The binder covers a patch of helices and loops on an HTH crp-type domain-containing protein from Xanthomonadaceae, a surface where hydrophobic side chains lie beside charged ones. Every structure and outcome here is a computed prediction, untested by experiment.

The target sequence: MTPMLDPDLASPLDGQNVLISFTLNRYIIDHLSRAMRHFDLDMESVLVWSLLAQLNVAHLITPGSCPDSVLDENGRLLKDGQEMRPLRLRDLSQISLLPRETVRRKLVKLEARGLVCRSGEGWTMERLQVDDKVRLFIQEQAQRAEAISKELSRILRCDGQPHS

The starting binder, a 91-residue minibinder: GSGKSYTNREVFLMWLFLQNPYGPFLQEVKEAAKGNPELEAEVEEIISMMKEASELMIEGIQEDSDELKRKAYELLEEIKRKLQELEKKVS

Predicted structure:
Amino acid sequence: MTPMLDPDLASPLDGQNVLISFTLNRYIIDHLSRAMRHFDLDMESVLVWSLLAQLNVAHLITPGSCPDSVLDENGRLLKDGQEMRPLRLRDLSQISLLPRETVRRKLVKLEARGLVCRSGEGWTMERLQVDDKVRLFIQEQAQRAEAISKELSRILRCDGQPHS
Amino acid sequence: GSGKSYTNREVFLMWLFLQNPYGPFLQEVKEAAKGNPELEAEVEEIISMMKEASELMIEGIQEDSDELKRKAYELLEEIKRKLQELEKKVS
Repeated sequence: MTPMLDPDLASPLDGQNVLISFTLNRYIIDHLSRAMRHFDLDMESVLVWSLLAQLNVAHLITPGSCPDSVLDENGRLLKDGQEMRPLRLRDLSQISLLPRETVRRKLVKLEARGLVCRSGEGWTMERLQVDDKVRLFIQEQAQRAEAISKELSRILRCDGQPHS
Repeated sequence: GSGKSYTNREVFLMWLFLQNPYGPFLQEVKEAAKGNPELEAEVEEIISMMKEASELMIEGIQEDSDELKRKAYELLEEIKRKLQELEKKVS
């Protein structure tokens, strides 16, 4: 009769790693929940919209680039002459792992709300206007991301020793 | 260079996962590299490679091109190696 329990499975979790995980997951859950509520979207619509937006401008926005390389003189995304790269329904389906018919329904719903538009045989996020609803969401997202970054930094600086 | 093909999702995830851990790092090194021409050049090379990889990725997806997606993935792997090497230099 072999042992029924693996000793490593019984080991306590590393407390700092657990705290880091819960802290980051709290932000993820908070962000997704806020997006769904703020835009009256289900999770799959938020995913499709987010993937589409990222890939539409993946060729333009890279880490280390300054805002002047992407923003025009009026602070709008995409300078004159720059264009978004459309994604087809099947591309989004393959990347998201959602069935094509599901992605189609979400894109039609997003289009009806002015959040995406058709571009040739593909789709892009709506370029012409960032209304106040989207702007307010982005501003709060930035504040919450900064807050969780500060909390994570405190956790990483803590060596787990109590101070007397 | 291999003959392996990558799905749209595989190339996208490689691209995505590189962006998040190294974006803030690259911004920090770019600031610290001011006044050091050799380091500035290395940072700008990596930024240029990232722009090229993003272009190859999206073009590979749009054109259904296994070749372009493979090139994108392999370039992303090289960028990762360069970032890891840079991290050692500045730590």

On the target, L51, L55 and I95 offer hydrophobic surface, a loop carries P63 and G64, and R85, R88, R90 and D91 supply charge. The binder meets them mainly with its first two helices. Replacements are always in the binder, and each design is built on and compared with the incumbent, the best one so far.

## Positions 9, 30 and 61

R9 and K30, in helix 1, hydrogen-bond to the backbone of target I95 and G64 respectively. I61, in helix 2, rests on target D91, its backbone bonding to target R88. If R9->K + K30->I + I61->L were made, would binding suffer?

Yes, predicted binding suffers badly, and no reliable pose emerges. Isoleucine cannot supply lysine's side-chain hydrogen bond, but any of the three could be responsible. The start remains the incumbent.

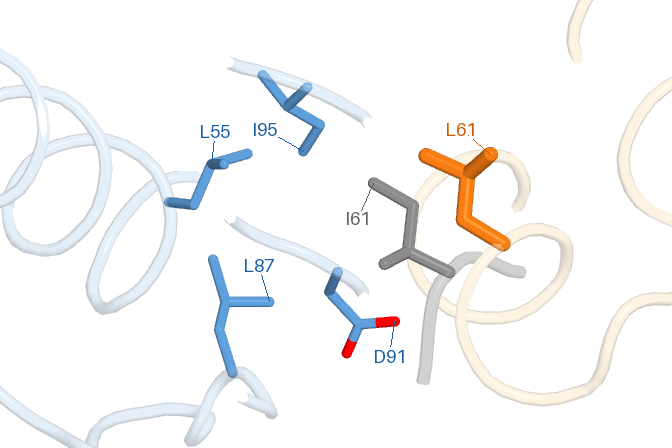
I61->L overlaid on the starting pose near target L55, L87, D91 and I95, with the old side chain gray, the new one orange and target residues blue. In every panel, a dashed line is a polar contact in that particular model; the text follows the consensus of the predictions, so the two can differ.

## Positions 1, 27 and 63

Q27, in helix 1, lies against target G64, while G1 and E63 have no steady contact. How is binding affected by G1->M + Q27->D + E63->K?

Positively, the prediction says, and all three are carried forward. D27 hydrogen-bonds to the backbone of target G64, while M1 and K63 make no lasting contact. The new bond is a plausible reason, though it is not tested alone.

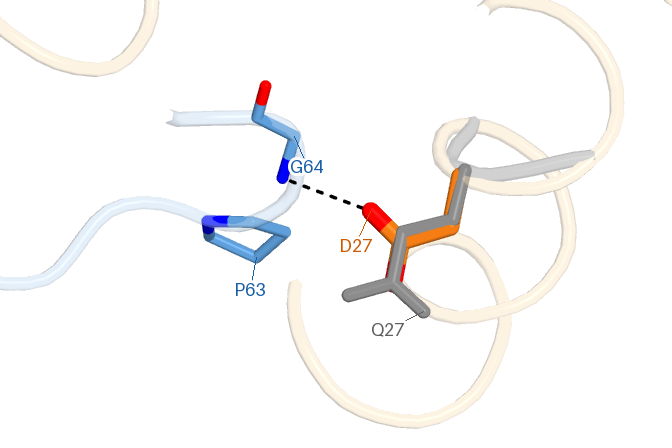
Q27->D beside target P63 and G64.

## Positions 26 and 55

L26, in helix 1, grazes target P63. E55, in helix 2, leans on target H59 and forms a salt bridge with target R85. Does L26->I + E55->N hurt binding?

No, predicted binding is essentially unchanged, so the incumbent stays. I26 settles against the proline, while neutral N55 only brushes its two partners. Either the changes offset each other or neither matters much.

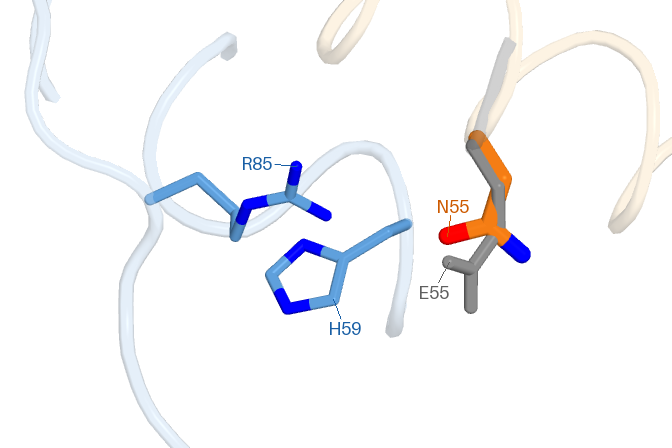
E55->N beside target H59 and R85.

## Position 8

N8, in helix 1, hydrogen-bonds to target Q94 and touches target I95. Is binding preserved, improved or reduced following N8->K?

Sharply reduced in the prediction, and the replacement is dropped. With no dependable pose to inspect, the contacts cannot say why lysine fares poorly in this binder.

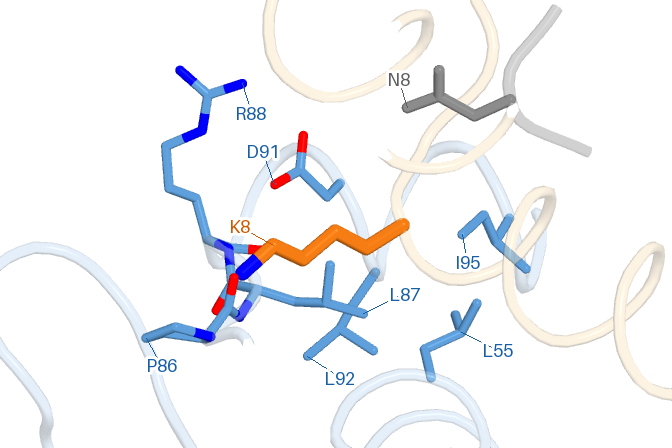
N8->K overlaid on the incumbent's pose near target R88, D91 and I95.

## Positions 25 and 64

F25, in helix 1, has no steady contact. D64, in the loop after helix 2, forms salt bridges with target R88 and R90, close to the like-charged target D91. Is F25->W + D64->E a good or bad idea for binding?

A bad one, by the prediction: binding drops steeply, no convincing pose is found, and neither is kept. Glutamate's extra length may misplace the charge, or the bulky tryptophan may disturb the binder.

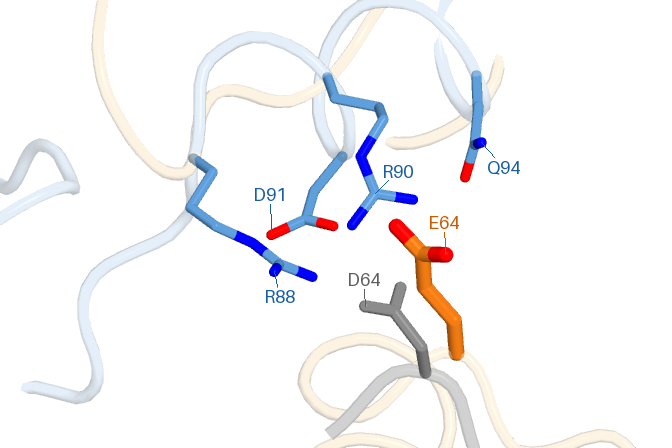
D64->E overlaid on the incumbent's pose near target R88, R90, D91 and Q94.

## Positions 8 and 51

N8 bonds to target Q94, and K51, in helix 2, lies against target T62. What would you expect N8->A + K51->F to do to binding?

Probably weaken it greatly. The model finds no trustworthy pose, and the incumbent stands. Alanine cannot make asparagine's side-chain bond, but the phenylalanine could equally be at fault.

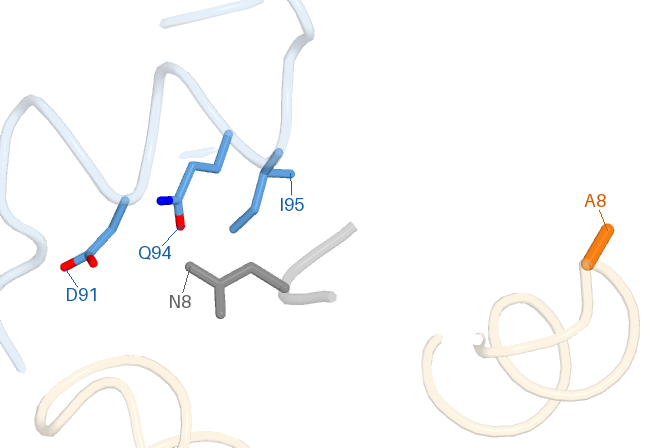
N8->A overlaid on the incumbent's pose near target D91, Q94 and I95.

## Positions 47, 51 and 88

In helix 2, I47 touches target G64 and K51 touches target T62, while K88 sits in helix 3. If I47->K + K51->A + K88->R were made, would binding suffer?

No, it is predicted to hold steady, and the incumbent stays. K47 still meets the glycine, A51 skims the threonine, and the new arginine grazes target D6. Binder F25 gains contact with target L5, while D27 and K30 lose their bonds to target G64. This edge of the interface seems able to rearrange.

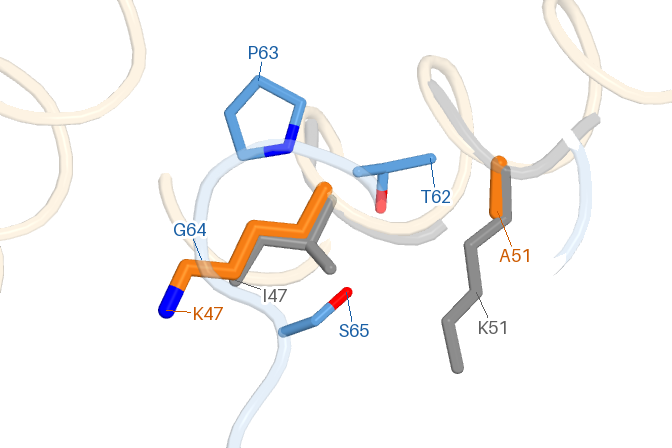
I47->K + K51->A beside target T62, P63, G64 and S65.

## Position 61

Binder I61 rests on target D91, with its backbone bonded to target R88. How is binding affected by I61->R?

Very negatively in the model, which yields no credible pose, so isoleucine stays. A long, charged side chain may fit poorly where target L55, L87 and I95 lie close by.

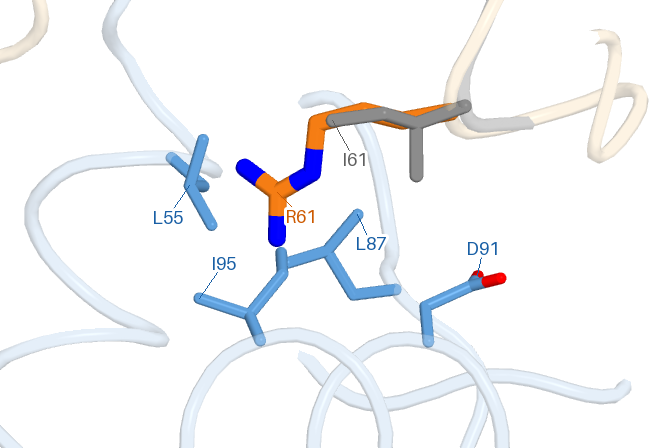
I61->R overlaid on the incumbent's pose near target L55, L87, D91 and I95.

## Position 58

I58, in helix 2, nestles against target L55, R85 and L87. Does I58->V hurt binding?

No, computed binding is about the same, and the incumbent is retained. Valine, one carbon smaller, keeps only the contact with target R85, suggesting that reaching the leucines from here adds little.

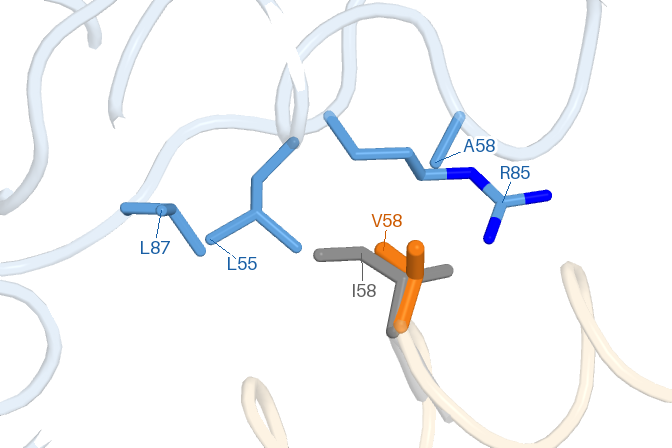
I58->V beside target L55, A58, R85 and L87.

## Positions 15 and 47

W15, in helix 1, covers target A58, and I47 touches target G64. Is binding preserved, improved or reduced following W15->Y + I47->Q?

Reduced, in the prediction, and both are discarded. Y15 only grazes target A58 and I61. Q47 and K51 gain bonds to the backbone of target G64 and H59 respectively, while D27 loses its bond to target G64. Losing the broad tryptophan ring may outweigh the gains, though its effect is not isolated.

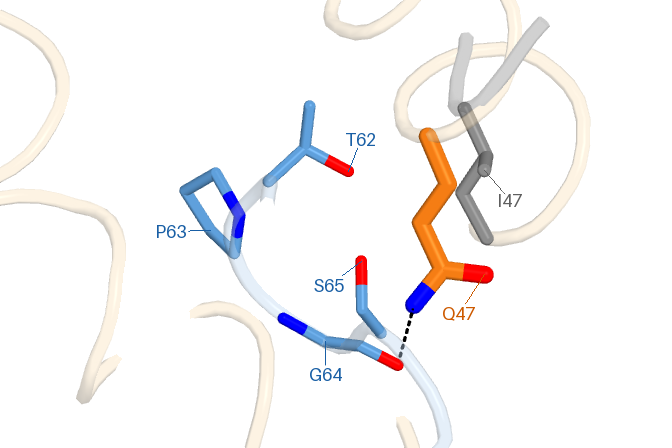
I47->Q beside target T62, P63, G64 and S65.

## Position 64

Binder D64 pairs with target R88 and R90. Is D64->I a good or bad idea for binding?

A bad one: predicted affinity falls a long way, and aspartate stays. Isoleucine hardly reaches either arginine, and binder I61 loses its backbone bond to target R88. The salt bridges probably anchor this end of helix 2.

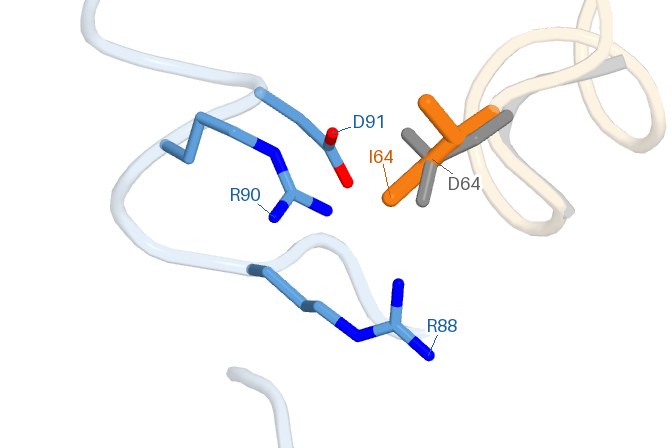
D64->I beside target R88, R90 and D91.

## Positions 21 and 58

P21, in helix 1, has no steady contact, and I58 meets target L55, R85 and L87. What would you expect P21->E + I58->V to do to binding?

Probably strengthen it, the model says, and both join the incumbent. V58 again keeps only target R85, while binder M57 gains contact with target L55 and N8 rests against target Q94. Since valine alone was neutral, P21->E looks responsible, alone or in combination. E21 makes no steady contact, so removing proline may help by relaxing the helix.

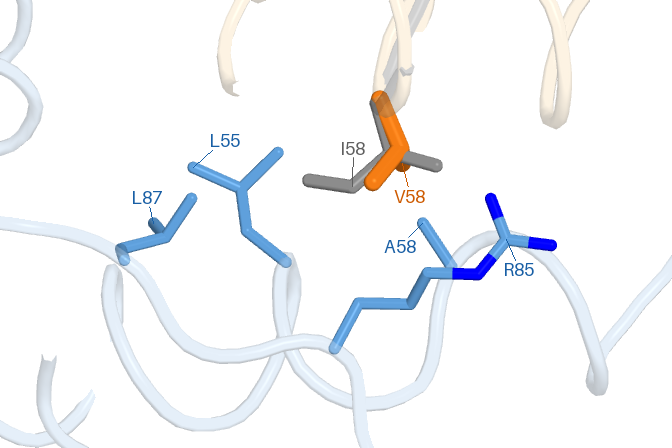
I58->V beside target L55, A58, R85 and L87.

## Positions 27, 55 and 61

D27 bonds to target G64, E55 leans on target H59, and I61 meets target R88 and D91. If D27->N + E55->D + I61->S were made, would binding suffer?

Yes, severely: the prediction gives no reliable pose, and none is kept. Serine removes hydrophobic bulk from a position that has already proved sensitive, but the blame cannot be divided.

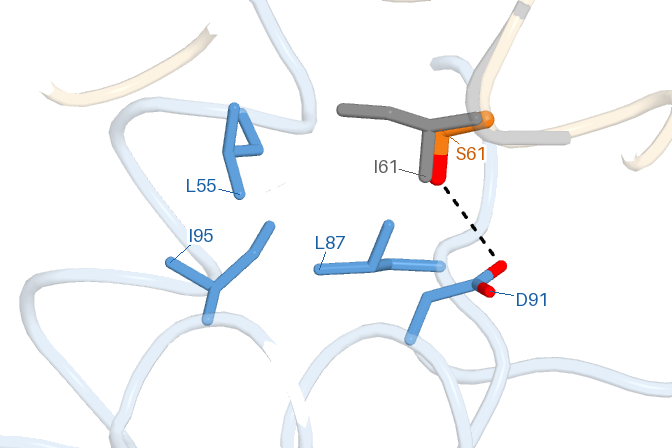
I61->S beside target L55, L87, D91 and I95.

## Position 8, with E21 and V58

N8 now hydrogen-bonds to target Q94 and rests against target Q94 and I95. How is binding affected by N8->K?

Positively, in this prediction, and lysine is carried forward. K8 keeps those contacts and adds a salt bridge to target D91, despite the nearby positive charges of target R88 and R90. Binder I61 also reaches target I95. The same replacement fared badly before P21->E + I58->V, so its benefit apparently depends on that background.

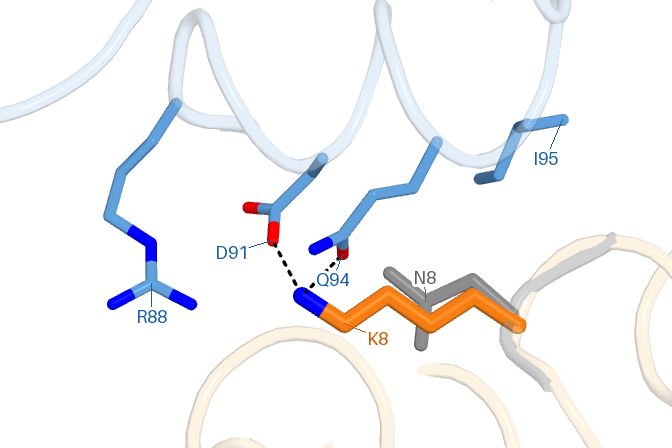
N8->K beside target R88, D91, Q94 and I95.

## Position 12

F12, in helix 1, sits against target L51, L55 and I95. Does F12->S hurt binding?

Yes, it lowers predicted binding, and phenylalanine stays. Serine only brushes target L55 and I95, probably leaving the hydrophobic patch poorly covered.

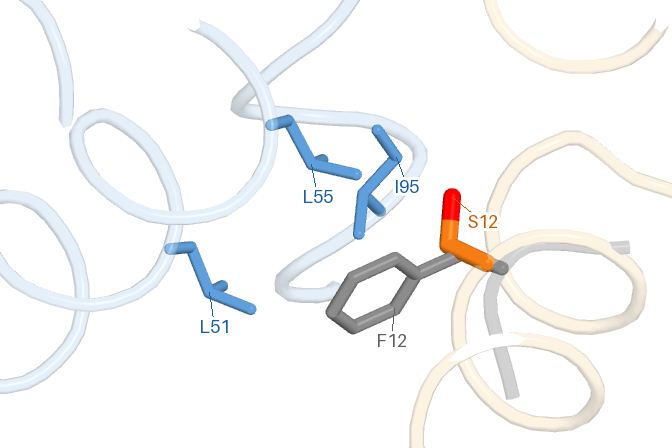
F12->S beside target L51, L55 and I95.

## Positions 61 and 62

I61 touches target D91 and I95. Next to it, Q62 lies on target R85 and bonds to the backbone of target P86. Is binding preserved, improved or reduced following I61->E + Q62->W?

Greatly reduced in the model, and neither is adopted. Both backbones still bond to target R88, but E61 loses its packing, and W62 trades glutamine's side-chain contacts for target P86, L87 and R88. Repulsion between E61 and target D91 may contribute, as may the lost hydrogen bond.

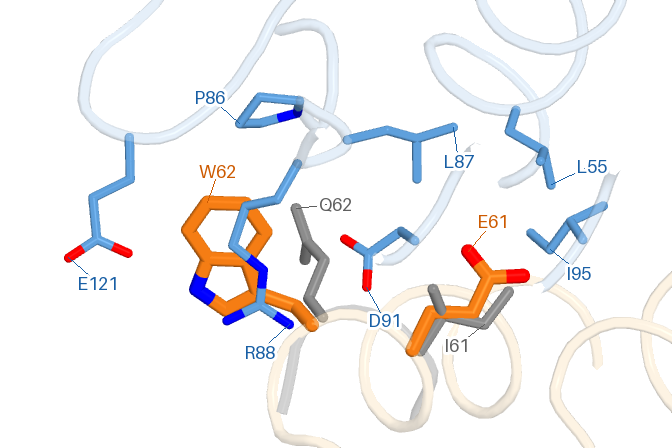
I61->E + Q62->W beside target P86, L87, R88, D91 and I95.

## Position 55

E55 leans on target H59 and pairs with target R85. Is E55->I a good or bad idea for binding?

Neither, really: predicted binding holds steady, and the incumbent stands. I55 scarcely touches either partner, but binder E59 takes up a salt bridge with target R85, perhaps compensating.

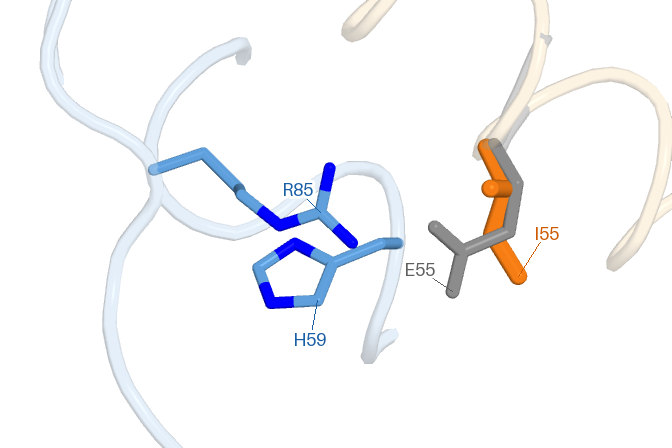
E55->I beside target H59 and R85.

## What this target wants

The best design carries G1->M + N8->K + P21->E + Q27->D + I58->V + E63->K. It is predicted to bind far better than the start, with a confidently modelled interface.

Its sequence: MSGKSYTKREVFLMWLFLQNEYGPFLDEVKEAAKGNPELEAEVEEIISMMKEASELMVEGIQKDSDELKRKAYELLEEIKRKLQELEKKVS

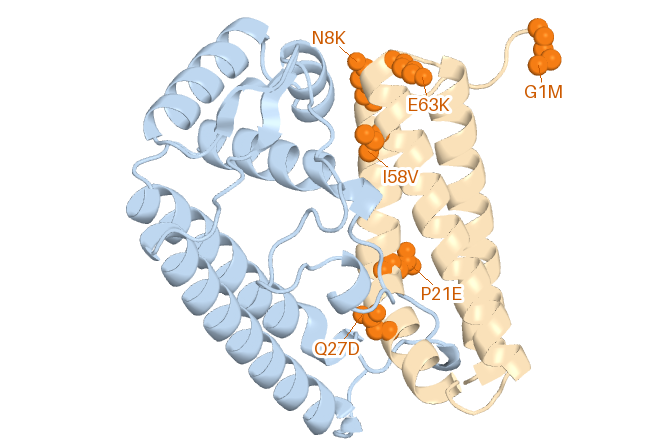
The final complex, with the target pale blue, the binder pale orange and side chains that differ from the start as orange spheres.

The predictions favor a large hydrophobic side chain at binder position 12, covering target L51, L55 and I95, and aspartate at 64, facing target R88 and R90. They favor isoleucine at 61: arginine alone is very costly, and every other design that changes it also fares far worse. Lysine at 8 is favored for reaching target D91, but only with E21 and V58 in place.

The case for keeping R9, W15 and Q62, and for D27 and K30 bonding to the backbone of target G64, is weaker because none is changed alone. Positions 55 and 58 tolerate some variation, as do 47 and 51. Above all, the predictions argue against a small polar residue at 12, a charge at 61 and a hydrophobic residue at 64.